Client: How does a small helical binder grip a site made mostly of strands, where exposed backbone and small residues lie beside aromatic rings and charged groups? The target is a bacterial pyrimidine/purine nucleoside phosphorylase.

Target sequence: MIAVNEYFGGSVMSLGYTTAAGKSSVGVINEGEFEFGTSQHETMTLVEGQLEVLLPEAEAWQTYGPGEAFEVPAGASFQVKATAPVAYLCQYR

Starting binder, 73 residues: GELSPEERELEEKLARMFARMFRRYVRKYGEELRRDREKIYELIREIVENMHGSDEEIEEIRERAIERFMNSL

This is the structural model for those sequences.
Amino acid sequence: MIAVNEYFGGSVMSLGYTTAAGKSSVGVINEGEFEFGTSQHETMTLVEGQLEVLLPEAEAWQTYGPGEAFEVPAGASFQVKATAPVAYLCQYR
Amino acid sequence: GELSPEERELEEKLARMFARMFRRYVRKYGEELRRDREKIYELIREIVENMHGSDEEIEEIRERAIERFMNSL
Repeated sequence: MIAVNEYFGGSVMSLGYTTAAGKSSVGVINEGEFEFGTSQHETMTLVEGQLEVLLPEAEAWQTYGPGEAFEVPAGASFQVKATAPVAYLCQYR
Repeated sequence: GELSPEERELEEKLARMFARMFRRYVRKYGEELRRDREKIYELIREIVENMHGSDEEIEEIRERAIERFMNSL
């Protein structure tokens, strides 16, 4: 079953699904600044746009563009900034 | 209910995550926040509502982690 996930009043939206390899989602982060907590390890790959990311325990923001990925451990938080909509693939593994 | 070892570990990790985020909130909004349990709870509920990739399967674990964090205040 494909699930619809809504965050921050619709400013971030995704479609969740399960594959043989595990859970994934594809989504869009609208322009804005957001902080997410995690319950599982995530690998997030950018599909379109650029996203500034502050990873757990990082001292500086890093910018990610299409084809680039970052990881976040379970039970952690990360912050994002987007100046225009960004599309992503997230893999929970 | 009875949690598996993996579920109990997640509960602990989430409670620690709440504590780290709460410490950032205190630095940003002031030490007075520490005395306002209702406001702290509201902030934690907001974090939970917007947790990335969260689903119903871990709802009990999330609730336990909230309680663990709140009891540690």

Consultant: It needs both nonpolar packing and polar partners. Here the binder's first helix lies against target Glu35, Gly37 and Gly75 to Ser77, while a loop places binder His52 among target Tyr7, Phe36, Glu42, Cys90 and Tyr92. All structures and outcomes here are computed predictions, not measurements.

Client: Is L14W+R20S predicted to strengthen or weaken binding?

Consultant: Predicted to weaken it greatly. In the first helix, Leu14 grazes target Thr38, Ser39 and Gly75, and Arg20 hydrogen-bonds to the Gly75 backbone. The variant has no reliable bound arrangement. Serine may be too short for that bond, or tryptophan too bulky.

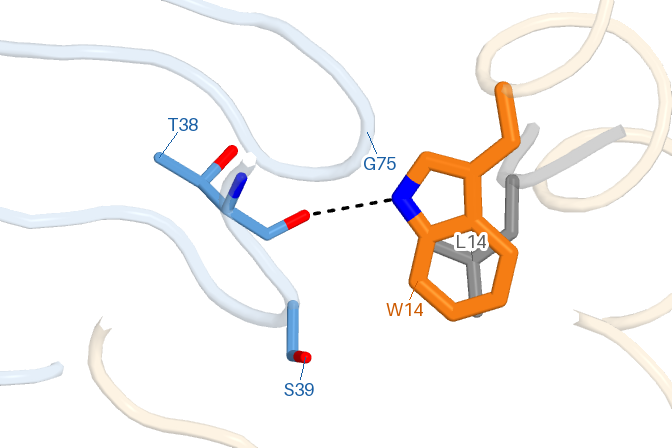
L14W near target Thr38, Ser39 and Gly75, with the old side chain gray, the new one orange and target residues blue. Here and below, any dashes link polar atoms that lie close in one sampled model; the text counts only contacts that most of the models share.

Client: Does L14V+S54L make this a weaker binder?

Consultant: Yes, weaker in the prediction. Val14 still brushes target Thr38 and Gly75, but both it and loop residue Leu54 lose a faint contact with target Ser39. Such small changes do not clearly explain the decline.

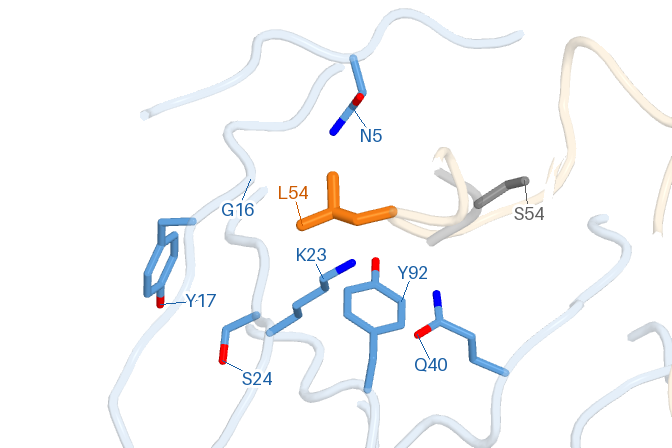
S54L, with the old binder laid onto the new pose, and target residues including Lys23, Gln40 and Tyr92.

Client: True or false: M21N+R24Y would outperform the running best.

Consultant: False, it is expected to underperform badly. In the first helix, Met21 rests on target Glu35 and Ser77, while Arg24 forms a salt bridge with the former and a hydrogen bond with the latter. The variant cannot be placed with confidence, perhaps because it gives up nonpolar surface and a complementary charge together.

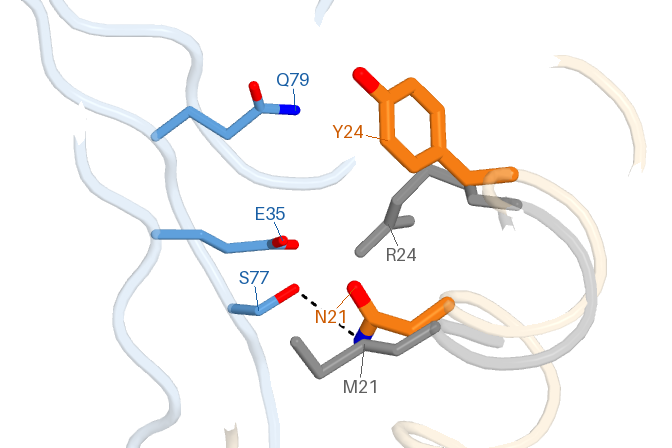
M21N+R24Y with target Glu35, Ser77 and Gln79.

Client: How would you characterise the impact of M21L+M51V on the bound state?

Consultant: The modelled bound state is strongly destabilised. Leu21 keeps target Glu35 but loses Ser77, and loop residue Val51 keeps target Gly37 and Thr38 but loses Ser39. Binder Arg24 also loses its bond to Ser77, and new packing elsewhere does not compensate. Shorter, branched side chains may lack methionine's flexible reach.

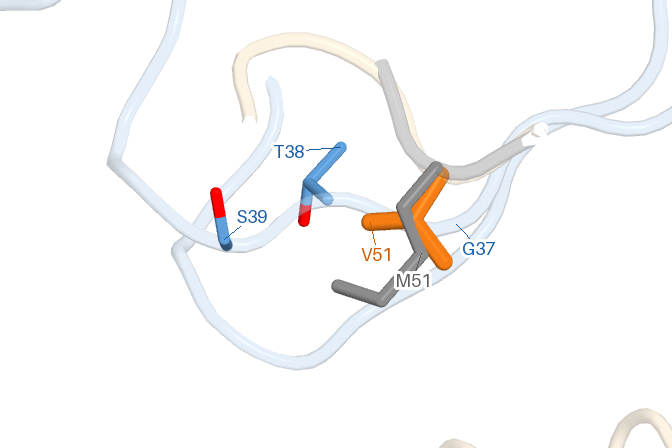
M51V with target Gly37, Thr38 and Ser39.

Client: Should L10H+G53M strengthen or weaken binding?

Consultant: It is predicted to weaken it sharply. Leu10 in the first helix only skims target Ser39, whereas the backbone of loop residue Gly53 hydrogen-bonds to target Tyr7. No dependable complex emerges. The loop may need glycine's small size and flexibility, though His10 could share the blame.

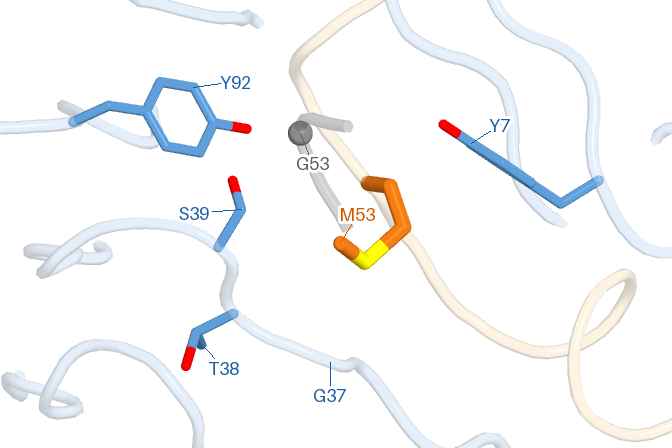
G53M with target Tyr7, Gly37 to Ser39, and Tyr92.

Client: Does N50H+D55N weaken the binder?

Consultant: Yes, computed binding is far weaker. Asn50 in the third helix lies against target Phe8 and hydrogen-bonds to its backbone, while loop residue Asp55 pairs with target Lys23. Histidine changes the bonding geometry and asparagine removes the charge. Either could matter, but the variant's placement is too uncertain to tell.

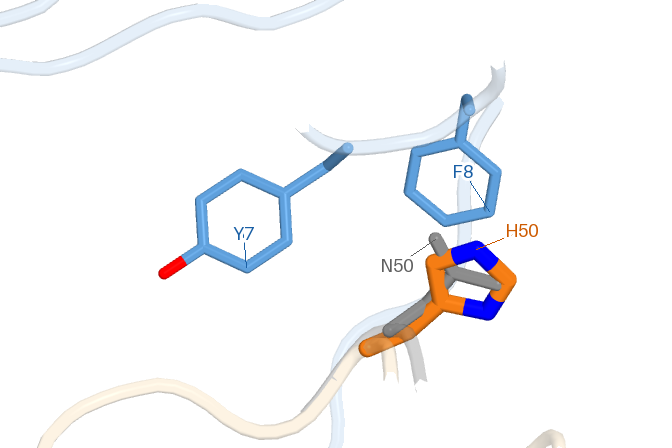
N50H with target Tyr7 and Phe8.

Client: True or false: L10Y would beat the running best.

Consultant: False, it is predicted to fall far behind. Tyr10 turns a glancing contact with target Ser39 into packing, and binder His52 gains a backbone bond to that serine, but binder Gly53 loses its bond to target Tyr7. The larger ring may shift how the loop sits.

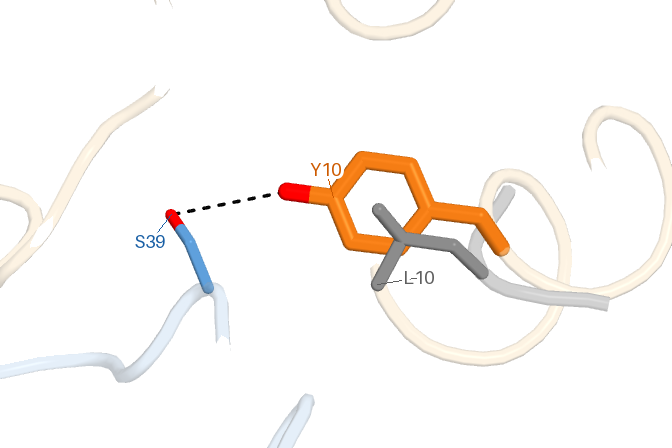
L10Y with target Ser39.

Client: What does R24V+G53P do to the bound state?

Consultant: It is predicted to destabilise it severely, leaving no trustworthy pose. Valine cannot replace Arg24's polar links to target Glu35 and Ser77. Proline restricts the backbone and lacks an amide hydrogen, which may disrupt the bond Gly53 makes to target Tyr7. The starting design remains the running best.

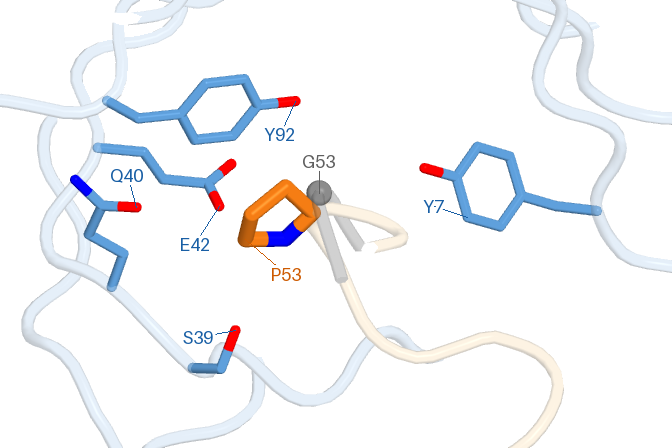
G53P with target Tyr7, Ser39, Gln40, Glu42 and Tyr92.

Client: Is S54D+R62K predicted to strengthen or weaken binding?

Consultant: Predicted to strengthen it, so both edits carry forward. Loop position 54 trades a light touch on target Ser39 for one on Tyr7, and position 62 in the fourth helix has no lasting contact before or after. Binder His52 gains packing against target Tyr88, so the benefit may come indirectly, through the loop's fit.

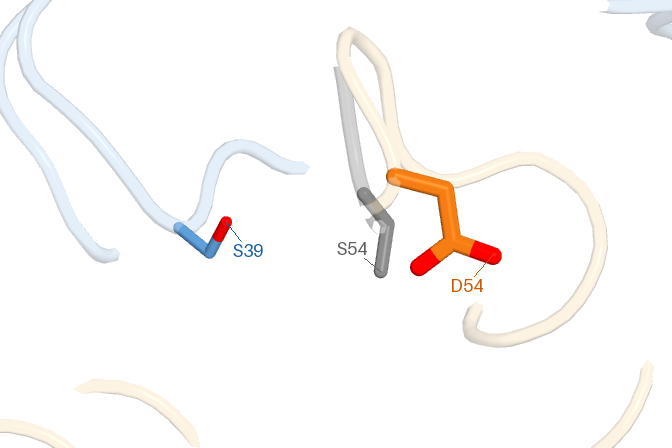
S54D with target Ser39.

Client: Does V48K+H52K make this a weaker binder?

Consultant: No, a stronger one by prediction, and it becomes the running best. His52 hydrogen-bonds to target Glu42, Tyr88 and the Gly37 backbone. Lys52 exchanges those bonds for a salt bridge with Glu42, still lying against target Tyr7, Phe36, Cys90 and Tyr92. A hydrocarbon stem with a positive tip plausibly suits an aromatic pocket containing an acid. Binder Ile58 also gains target Gln40, while Gly53 loses its Tyr7 bond. Position 48 in the third helix makes no stable contact either way, but its contribution cannot be separated.

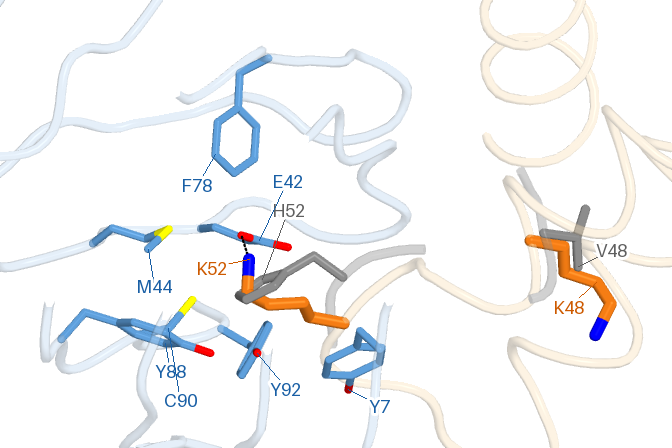
V48K+H52K with target residues including Tyr7, Glu42, Tyr88, Cys90 and Tyr92.

Client: True or false: D55Y+K62Y would outperform the running best.

Consultant: False, its expected binding is much poorer. Asp55, now only just reaching target Lys23, becomes a tyrosine grazing target Gln40, and position 62 skims target Ser39 either way. Binder Glu57 picks up a salt bridge with Lys23, but Ile58 loses Gln40. The rings seem to add bulk without useful packing.

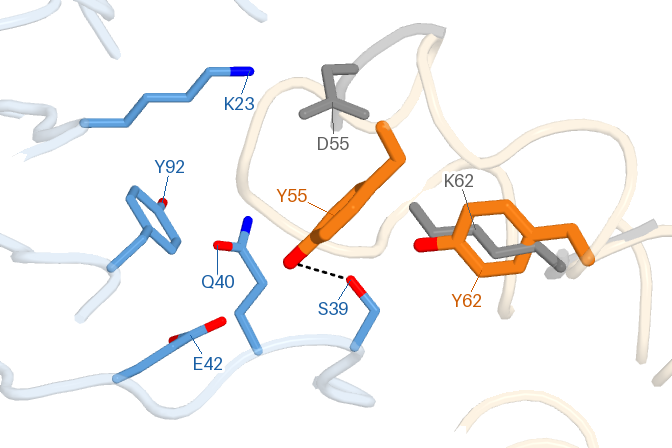
D55Y+K62Y with target residues including Lys23, Ser39 and Gln40.

Client: How does L10I+R20L affect the bound state?

Consultant: The computed bound state is destabilised. Ile10 loses faint contacts with target Ser39 and Ala74, and leucine's side chain cannot donate Arg20's hydrogen bond to the target Gly75 backbone, a plausible cost. Binder Gly53 gains a bond to target Tyr92, while Ile58 comes off target Gln40.

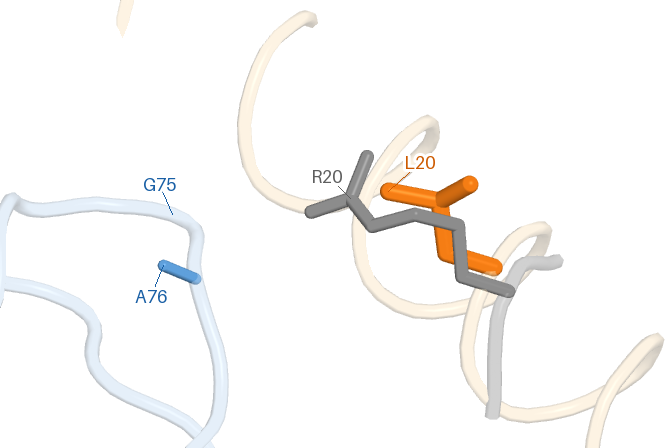
R20L with target Gly75 and Ala76.

Client: Would L33I strengthen or weaken binding?

Consultant: It is predicted to strengthen it, and the edit is kept. Neither side chain at this second-helix position steadily meets the target, but binder Met21 gains packing against target Gly37. A subtle adjustment between the helices is possible, though the contacts do not establish it.

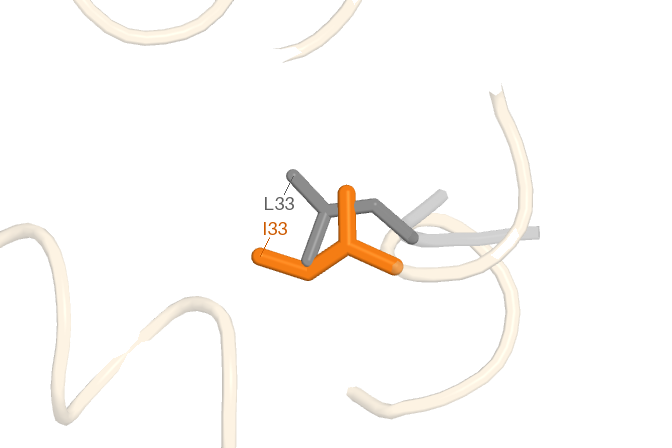
L33I, with no target residue close enough to be drawn.

Client: Does K13V make the binder weaker?

Consultant: Yes, modelled binding is weaker. Lys13 in the first helix brushes target Ala74 and Gly75, whereas valine reaches only Gly75. Lysine's charge, or its greater tendency to form a helix, may matter more than those light contacts.

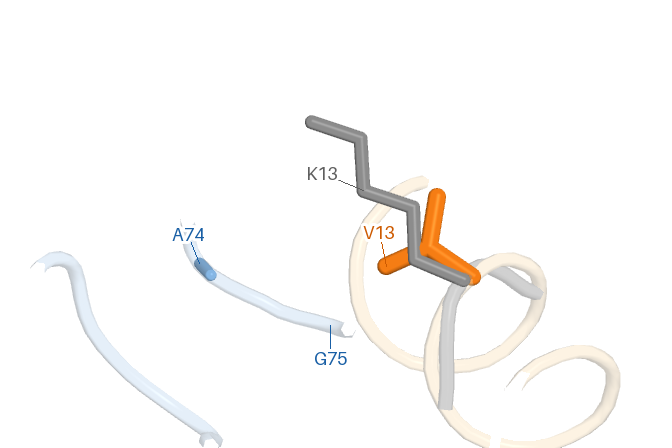
K13V with target Ala74 and Gly75.

Client: True or false: K13I would improve on the running best.

Consultant: False, it is predicted to do far worse. Ile13 packs against target Gly75 but loses Ala74. Like valine, it is uncharged and branches next to the backbone, suggesting a shared cause. The contacts do not explain why it fares worse than valine.

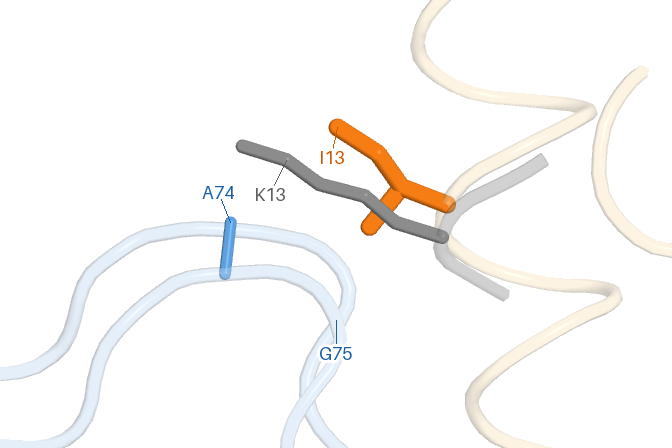
K13I with target Ala74 and Gly75.

Client: How would you describe the effect of R24Y on the bound state?

Consultant: The predicted complex is greatly destabilised. Tyr24 loses both the salt bridge to target Glu35 and the hydrogen bond to Ser77, with nothing steady in their place. This single edit suggests that arginine's charge and reach matter in their own right.

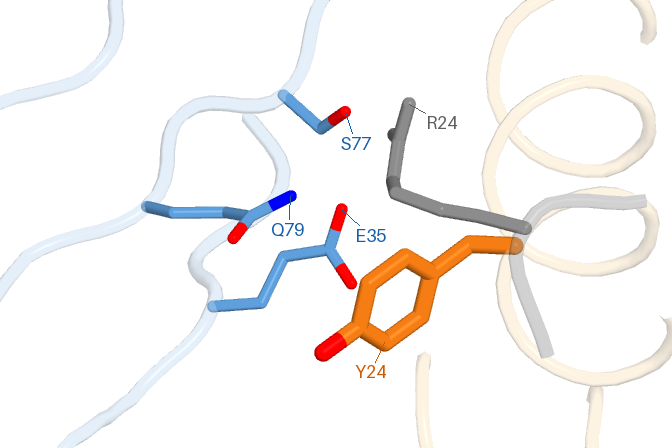
R24Y with target Glu35, Ser77 and Gln79.

Client: Is R24Y+E49D predicted to strengthen or weaken binding?

Consultant: Predicted to weaken it greatly. Tyr24 again loses target Glu35 and Ser77. Position 49 in the third helix merely grazes target Tyr7 with either acid, offering no evident rescue.

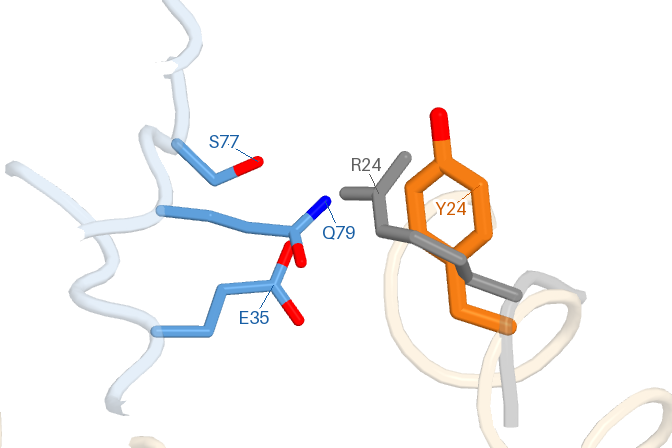
R24Y with target Glu35, Ser77 and Gln79.

Client: Which design is best overall?

Consultant: The one carrying L33I+V48K+H52K+S54D+R62K. It is predicted to bind far better than the start, with a confidently modelled interface.

Its sequence: GELSPEERELEEKLARMFARMFRRYVRKYGEEIRRDREKIYELIREIKENMKGDDEEIEEIKERAIERFMNSL

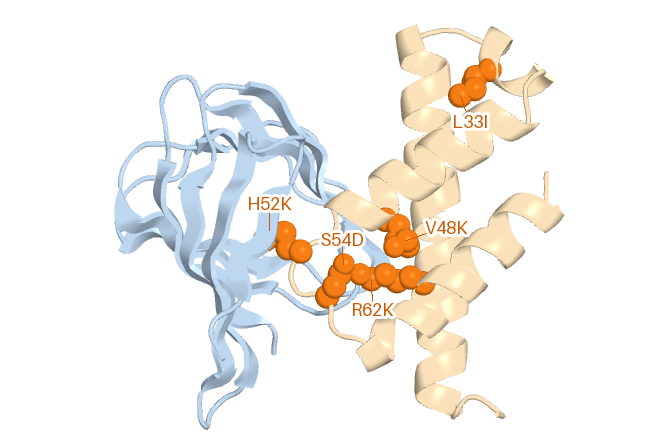
The final complex, with the target pale blue, the binder pale orange and side chains that differ from the start as orange spheres.

Client: So what does this target want from a binder?

Consultant: Along the first helix, the predictions favor long hydrogen-bond donors: Arg24 for target Glu35 and Ser77, and Arg20 for the target Gly75 backbone. Flexible methionines at binder positions 17, 21 and 51 cover the small residues around target Gly37, with binder Leu14 and Ile58 against target Ser39. In and beside the loop, they favor Lys52 reaching past the aromatic rings to target Glu42, Asn50 at target Phe8, Asp55 near target Lys23, and a compact Gly53, which now bonds to target Gln40. Several of these preferences rest on paired edits or contacts alone, so they are less certain than the case for Arg24.

The predictions argue against removing those polar partners, putting valine or isoleucine at 13, or adding large rings at marginal positions such as 10, where extra contact need not mean better predicted binding.